# A helical minibinder against a Pantoea EAL domain-containing protein

The surface this minibinder covers on its target, an EAL domain-containing protein from Pantoea, is made largely of loops, with contributions from helices and strands. It mixes hydrophobic side chains with charged groups and exposed backbone. The 87-residue binder meets it mainly through helix 4, along with helix 3 and the loop before it.

Target sequence: MGMEIQNLDNNNRAWRFIAEPIVNLKSERIAVEVLTRFAAPGTPFLHISKMNKEQKIRLLREQLCLIHQKRHFFESHQLLCSVNVDVEMAFALLEERDIYELATAHSFLRIEVSESFPSLAEGLNNPLLRKLYNNYTLWLDDFGSASSHFPCLQKGLYEAVKIDKHFFWEHHNSPLWKTTLTQIKDYCQFIIVEGVENDTYFQFAKPHAAAFQGYLFEAVNFDTLG

Starting binder sequence: MSEREIEEAAEELQRIVEETGDLDLAAAFLEKRVPPNSEKKALKHAREYFAAEGDPEKQRRLMRKIMGSLRDGMIIRATSEEQNRAS

Modelled complex:
């Protein structure tokens, strides 16, 4: 592993970004999620989890810079763009002036916090989450990936709730699926189902969610947008 | 929902904020068209817009954010309503 995580020039990057589409019921793209890919073996999550604070802030800054460079594409196609944020990146979004200015420059940016983000059950009583909510539009990621915690949902807190792919794969044919998605709608109407790898899964997900993401919908290099 | 309908709504919200200054009217307009998150964001920027009186460049940037929040919210709501009609 021992990978050096640096932003090299275009010909030798340690990481790169892809745009994974999020589509509506007609398979029309309404948003993209910025995902990071590494040349070294291992999952993107594992690589990012090993980064120190400075590296995470650099990664976030690079993503926001690329999003800014593509701002006309997002505006003219009326597309949303989400980025994944952990605690250290959340502090940067609030405290680093250049990051704050880039992230608040355009309305289309969405901040994804995972269900594993600390103290989510406190909702807006969590000072970090409250500050994020006051400055950014939040999407809850990975719902159902650990234990489901409906207390972390409050009306209006999250614009979207993204259903973890493993939860979808395991439960789409059970009463738990419909019950869970119905309960989420008490707090958030915009549900995104992850892990839609084929048309069969797409058909399973359509009755209960507004938007969809997965291998069925081809991701592209972020640099090729526009 | 068409791109034209979204742009017409954005222009009307701009008119409400710039010409009337009535945040209650803006809130009512938003409530009918966007989810609560988008409404809250647009109204926050509208309050900042009025607080920026005397700074036309800042007001212009804030108006772009107000209109953008409406456009983005209409996309979210239309997508959600499409699912409801299909089910």
């Amino acid at each position: 592993m021992g990978m050096e995580i640096q932003n090299l020039d275009n010909n030798n990057r340690a990481w790169r970004f892809i745009a994974e589409p999020i589509v509506n019921l007609k398979s029309e793209r309404i948003a993209v999620e910025v995902l990071t890919r590494f040349a070294a073996p291992g999952t993107p999550f594992l690589h990012i989890s090993k980064m120190n604070k400075e590296q995470k802030i650099r990664l976030l800054r690079e993503q926001l810079c690329l999003i800014h460079q593509k701002r006309h594409f997002f505006e003219s196609h009326q597309l949303l763009c989400s980025v994944n944020v952990d605690v250290e990146m959340a502090f940067a979004l609030l405290e680093e002036r250049d990051i704050y200015e880039l992230a608040t420059a355009h309305s289309f940016l969405r901040i994804e916090v995972s269900e594993s983000f600390p103290s989510l059950a406190e909702g807006l009583n969590n000072p970090l989450l409250r500050k994020l909510y006051n400055n950014y539009t939040l999407w809850l990621d990975d719902f159902g990936s650990a234990s489901s915690h409906f207390p972390c949902l409050q009306k209006g807190l999250y614009e979207a709730v993204k259903i973890d792919k493993h939860f979808f794969w395991e439960h789409h044919n059970s009463p738990l699926w419909k019950t869970t998605l119905t309960q989420i709608k008490d707090y958030c109407q915009f549900i995104i189902v992850e892990g839609v790898e084929n048309d069969t899964y797409f058909q399973f997900a359509k009755p209960h969610a507004a938007a969809f993401q997965g291998y069925l919908f081809e991701a592209v290099n972020f640099d090729t947008l526009g | 929902m068409s791109e034209r309908e979204i742009e017409e709504a954005a222009e009307e919200l701009q008119r409400i904020v710039e010409e009337t200054g009535d945040l209650d009217l803006a809130a009512a307009f938003l409530e009918k068209r966007v989810p609560p998150n988008s409404e809250k964001k647009a109204l926050k920027h509208a309050r900042e817009y009025f607080a920026a009186e005397g700074d036309p460049e800042k007001q212009r940037r804030l108006m772009r954010k107000i209109m953008g929040s409406l456009r983005d919210g209409m996309i979210i709501r239309a997508t959600s309503e499409e699912q409801n009609r299909a089910s």

All structures and binding effects described here are computed predictions, not measurements. Each mutant is made from, and compared with, the current lead, which is initially the starting design. Mutations always refer to the binder.

## The loop before helix 3 and the middle of helix 4

N37M is predicted to bind far more weakly than the start. In the binder's loop, N37 hydrogen-bonds to the backbone of target G156 and rests against E159; with methionine, no reliable bound arrangement emerges. Methionine lacks the amide group, so the loss of a polar anchor is a likely cause.

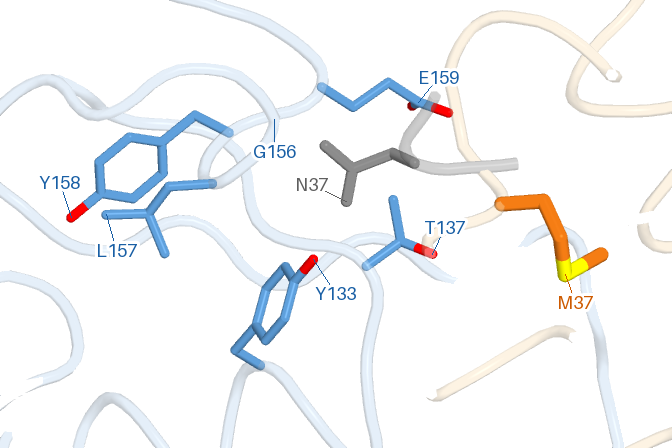
N37M, with the old side chain in gray, the new one in orange, and target residues including G156 and E159 in blue. Each close-up shows one of several predicted models, with close polar atoms joined by dashes; the text follows the consensus of the predictions, so the two can differ.

I75L scores level with the current lead and is not kept. On helix 4, isoleucine touches target I30 and Q78, whereas leucine keeps I30 and trades Q78 for L80. The site seems to accept either shape of this medium-sized aliphatic side chain.

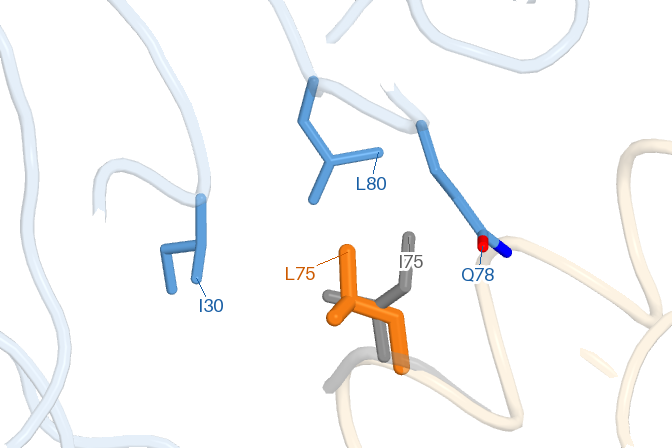
I75L beside target I30, Q78 and L80.

I75F, at the same position, comes out far behind in the prediction. The binder can no longer be placed with confidence. Since leucine is tolerated, hydrophobicity alone appears insufficient: a rigid aromatic ring is probably too bulky for the space by target I30.

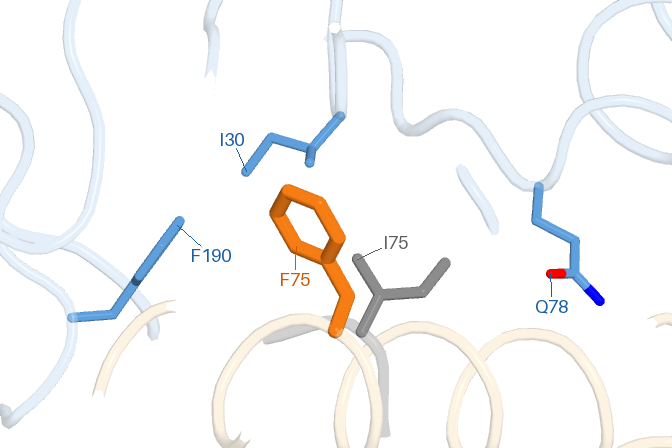
I75F laid onto the earlier design's pose, near target I30, Q78 and F190.

The predicted effect of I76A is strongly negative. Binder I76 lies against target L80, E159 and F190, and the alanine mutant yields no dependable complex. A lone methyl group presumably cannot fill the space between them.

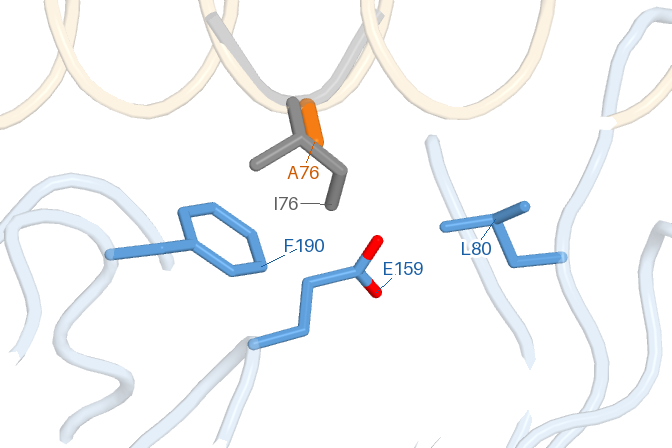
I76A superimposed on the earlier design's pose, with target L80, E159 and F190.

## Around helices 3 and 4

I6Q+R71N scores far below the current lead. On helix 1, Q6 hydrogen-bonds to target Q78, where isoleucine made a packing contact. On helix 4, N71 loses arginine's faint contact with that same residue. This pair alone cannot show which change is responsible.

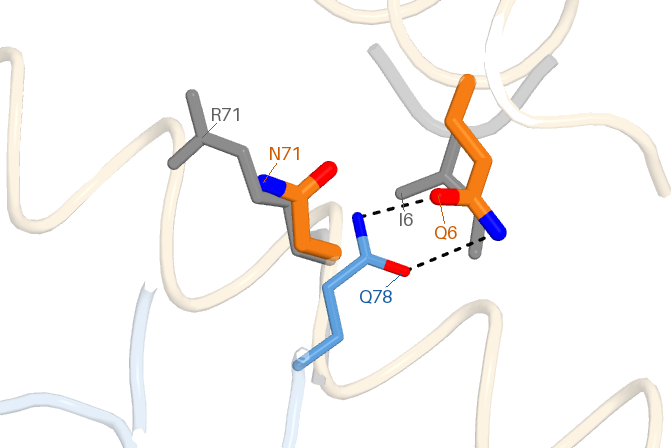
I6Q+R71N around target Q78.

K40E is predicted to diminish binding. The helix 3 lysine leans on target Y133, and glutamate hydrogen-bonds to it instead. Binder N37 and K41 gain bonds to the target backbone, but helix 4 loses contacts, including the bond from D72 to target S107. The charge reversal may shift the binder, improving local contacts at the expense of distant ones.

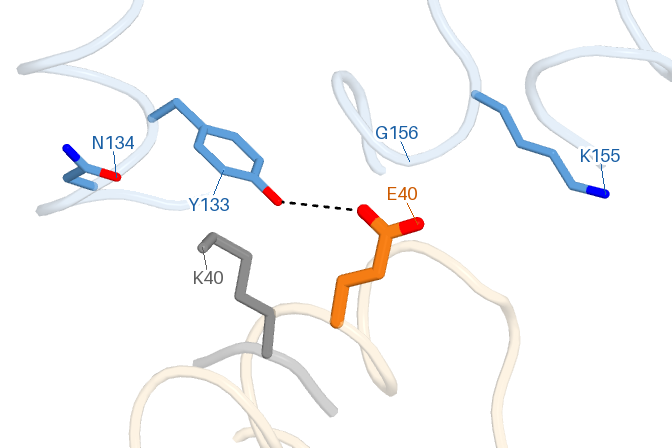
K40E among target Y133, N134, K155 and G156.

With R71L, predicted binding is much weaker. Leucine settles against target Q78, which arginine only grazes. Farther along helix 4, however, E82 loses its salt bridge to target K26 and its contact with L25, and binder Q83 loses its bond to the target's P207 backbone. The new packing apparently does not repay those losses.

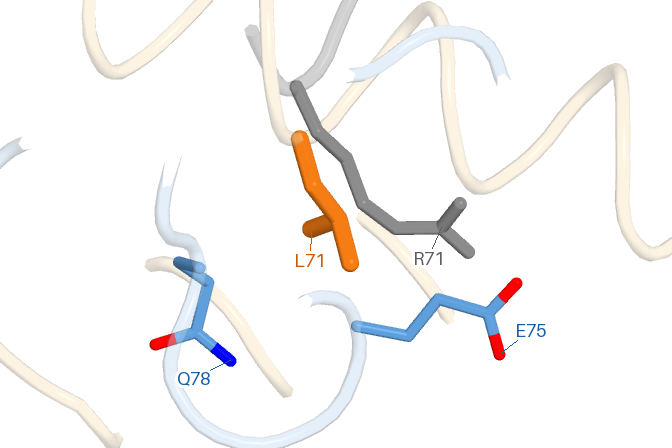
R71L next to target E75 and Q78.

I76K+N84D comes out far behind in the prediction, with no trustworthy placement on the target. Binder N84 only skims target K185 and Q189, while I76 sits against the target's hydrophobic L80 and F190. Burying a lysine charge there is a plausible problem, though the two mutations are not separated.

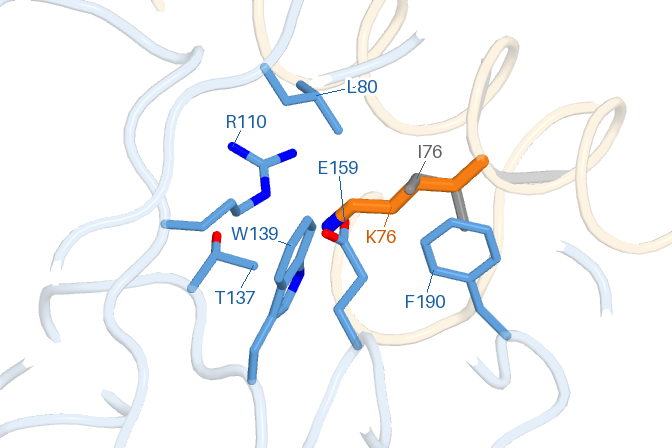
I76K laid onto the earlier design's pose, with target residues including L80, R110, E159 and F190.

K44Y has a large negative effect on predicted binding. The helix 3 lysine brushes target N134, and tyrosine finds no lasting partner. Binder N37 and K41 gain bonds to the target backbone, while binder K65 loses touch with target A105. These modest changes do not explain the size of the drop.

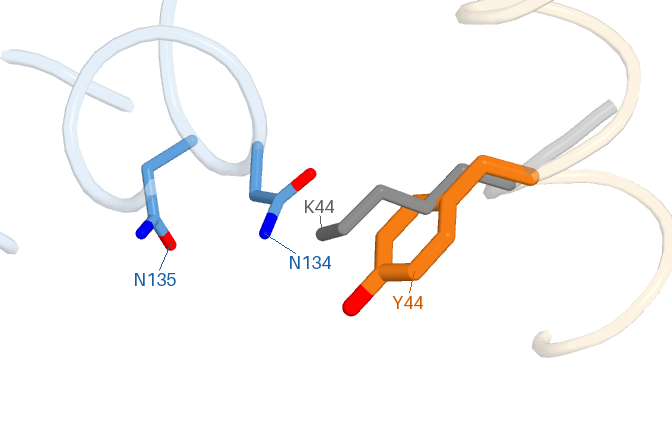
K44Y near target N134 and N135.

R71Y scores far below the current lead. Tyrosine makes no stable target contact; binder K41 gains a bond to the backbone of target S107, and binder K65 loses its bond to that of T104. Every mutant lacking R71 fares badly, which suggests that its charge or shape matters in a way its slight contact with target Q78 does not reveal.

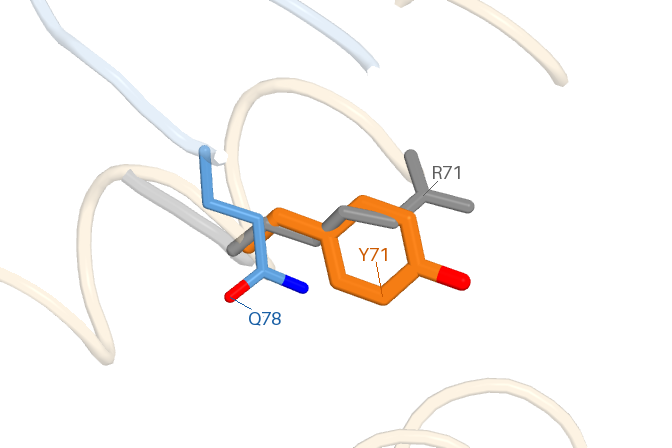
R71Y beside target Q78.

S38K is predicted to diminish binding sharply. At the start of helix 3, serine lies just within reach of target E159, and lysine leaves the binding arrangement uncertain. A nearby acid does not guarantee a salt bridge: the long side chain may be crowded, or repelled by target R110.

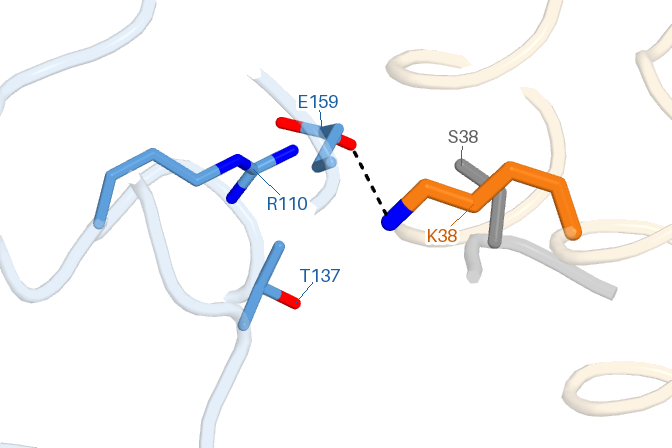
S38K with target R110, T137 and E159.

## Where the helices meet the target's loops

S80I comes out ahead in the prediction and becomes the current lead. Serine on helix 4 scarcely reaches target Q189, F190 and A210, whereas isoleucine fits against Q189 and F190. Binder T79 gives up its own contact with F190, but the larger nonpolar side chain at position 80 probably covers that ring more effectively.

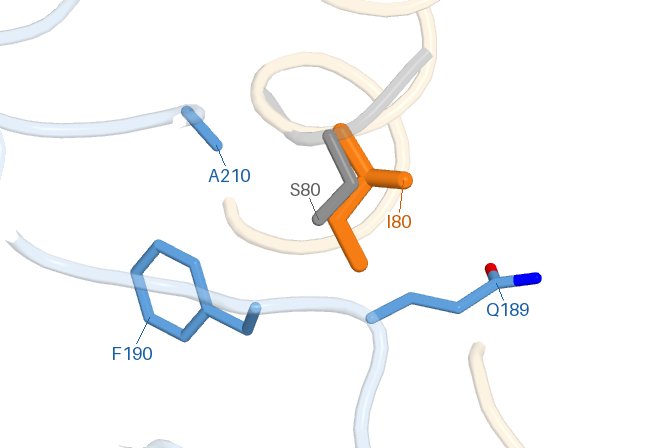
S80I facing target Q189, F190 and A210.

Adding K65L is predicted to boost binding, and it too is carried forward. Earlier in helix 4, lysine bonds to the backbone of target T104 and touches A105; leucine lies against H106 instead. Binder N37 also gains a hydrogen bond to the target's L157 backbone, and S38 gains one to target E159. A compact hydrophobic residue here may let the whole binder seat better.

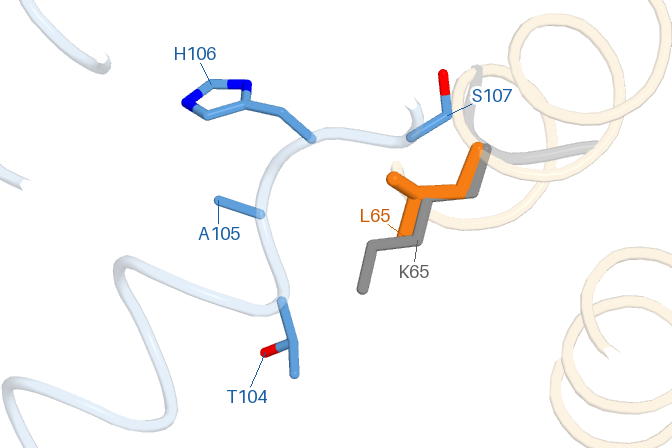
K65L alongside target T104, A105, H106 and S107.

K44L+Q83W leaves predicted binding essentially unchanged, so the current lead stays. Leucine, like lysine, hardly meets target N134. Near the end of helix 4, tryptophan spreads over target K185 and P207 through A210, keeping the bond to the P207 backbone but losing the one to K185. Binder K41 loses both its bond to target S107 and its proximity to the like-charged R110. Gains and losses may cancel.

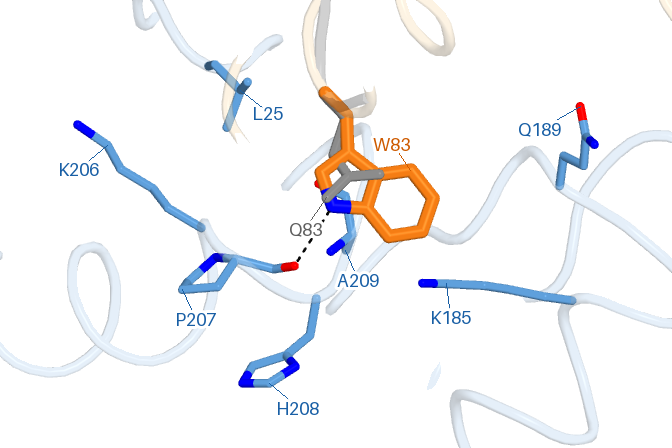
Q83W with target residues including K185, P207, H208 and A209.

K41M+Q83A is predicted to bind more tightly, and both mutations join the current lead. On helix 3, K41 bonds to the backbone of target S107 but sits near the positive R110; methionine removes that charge and nestles against target N135 and Y136. Alanine surrenders glutamine's hydrogen bonds to target K185 and P207, and contacts L25 and A210. Among other shifts, binder K44 now rests on target N134, and N37 switches a backbone partner from target L157 to Y158. Relief of repulsion is a reasonable explanation, but neither mutation is tested alone.

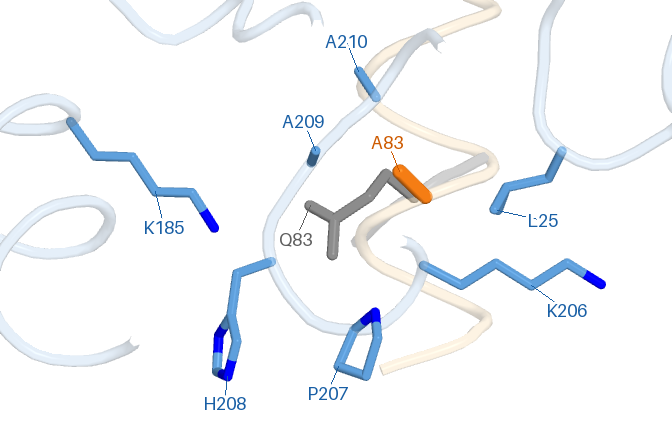
Q83A with target residues including L25, K185, P207 and A210.

## The C-terminal tail and the start of helix 3

S87Y scores on a par with the current lead and is not retained. The terminal serine only grazes target P207, while tyrosine lies against K206 and P207. Meanwhile, binder I6 parts from target Q78, and N37 loses its packing against target G156 and its bond to Y158. These losses may offset the added contact at the tail.

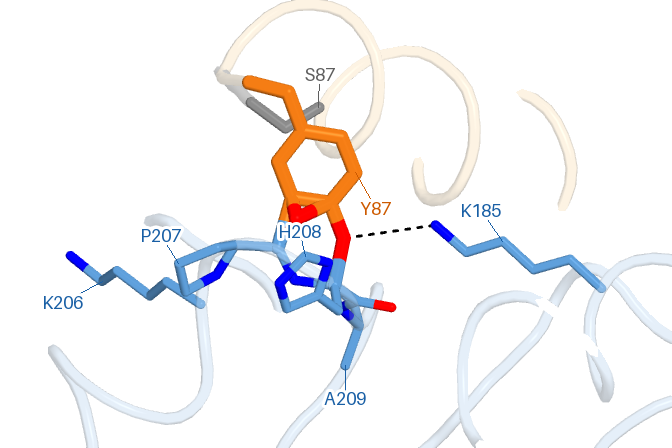
S87Y near target residues including K206 and P207.

For S38A+K40R, the predicted effect is neutral, and the current lead stands. Alanine drops the hydrogen bond to target E159. Arginine preserves the bonds that lysine now makes to the backbone of target Y133 and Y136, and adds one to the Y133 side chain, while binder N37 loses some contact with target G156 and Y158. Both mutations may be harmless, or their effects may balance.

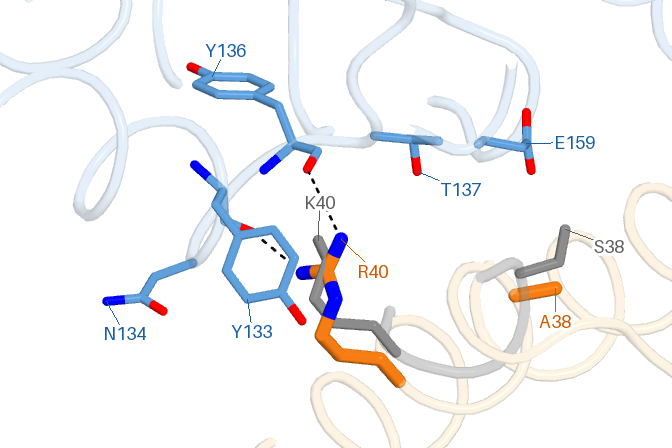
S38A+K40R with target residues including Y133, Y136 and E159.

## The interface as a whole

The best design of the series is K41M+K65L+S80I+Q83A, which comes out far ahead of the start in the prediction and has a confidently modelled interface.

Final binder sequence: MSEREIEEAAEELQRIVEETGDLDLAAAFLEKRVPPNSEKMALKHAREYFAAEGDPEKQRRLMRLIMGSLRDGMIIRATIEEANRAS

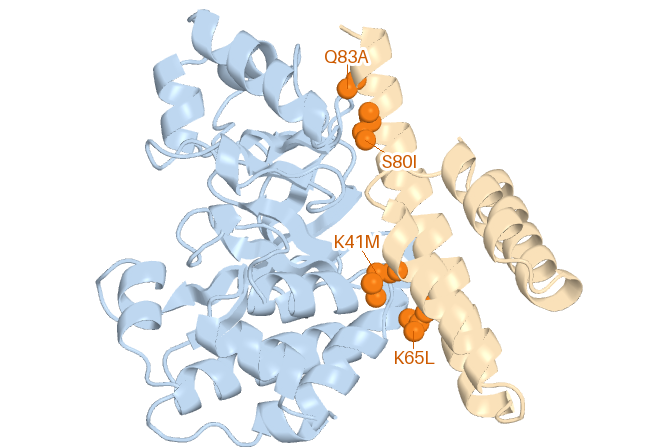
The final complex, with the target in pale blue, the binder in pale orange, and side chains that differ from the start as orange spheres.

The predictions favor aliphatic side chains along binder helix 4: leucine at 65 against target H106 and S107, isoleucine or leucine at 75 against target I30, and isoleucines at 76 and 80 around target F190. Polar contacts accompany them. Binder R64 pairs with target E75, G68 bonds to target S107, and D72 bonds to target S107 and the F108 backbone, although no mutant tests these three binder positions.

In and beside helix 3, the favored pattern is asparagine at 37 to engage the target backbone, a small residue at 38, and lysine or arginine at 40 by target Y133. Methionine at 41 and alanine at 83 are supported only as a pair, and arginine is preferred at 71 despite its minimal contact.

The predictions argue against methionine at 37, lysine at 38, an acid at 40, the aromatic rings tried at 44, 71 and 75, and a small or probably a charged residue at 76. Mutants with large aromatics at 83 or 87 add local packing without any net gain in predicted binding.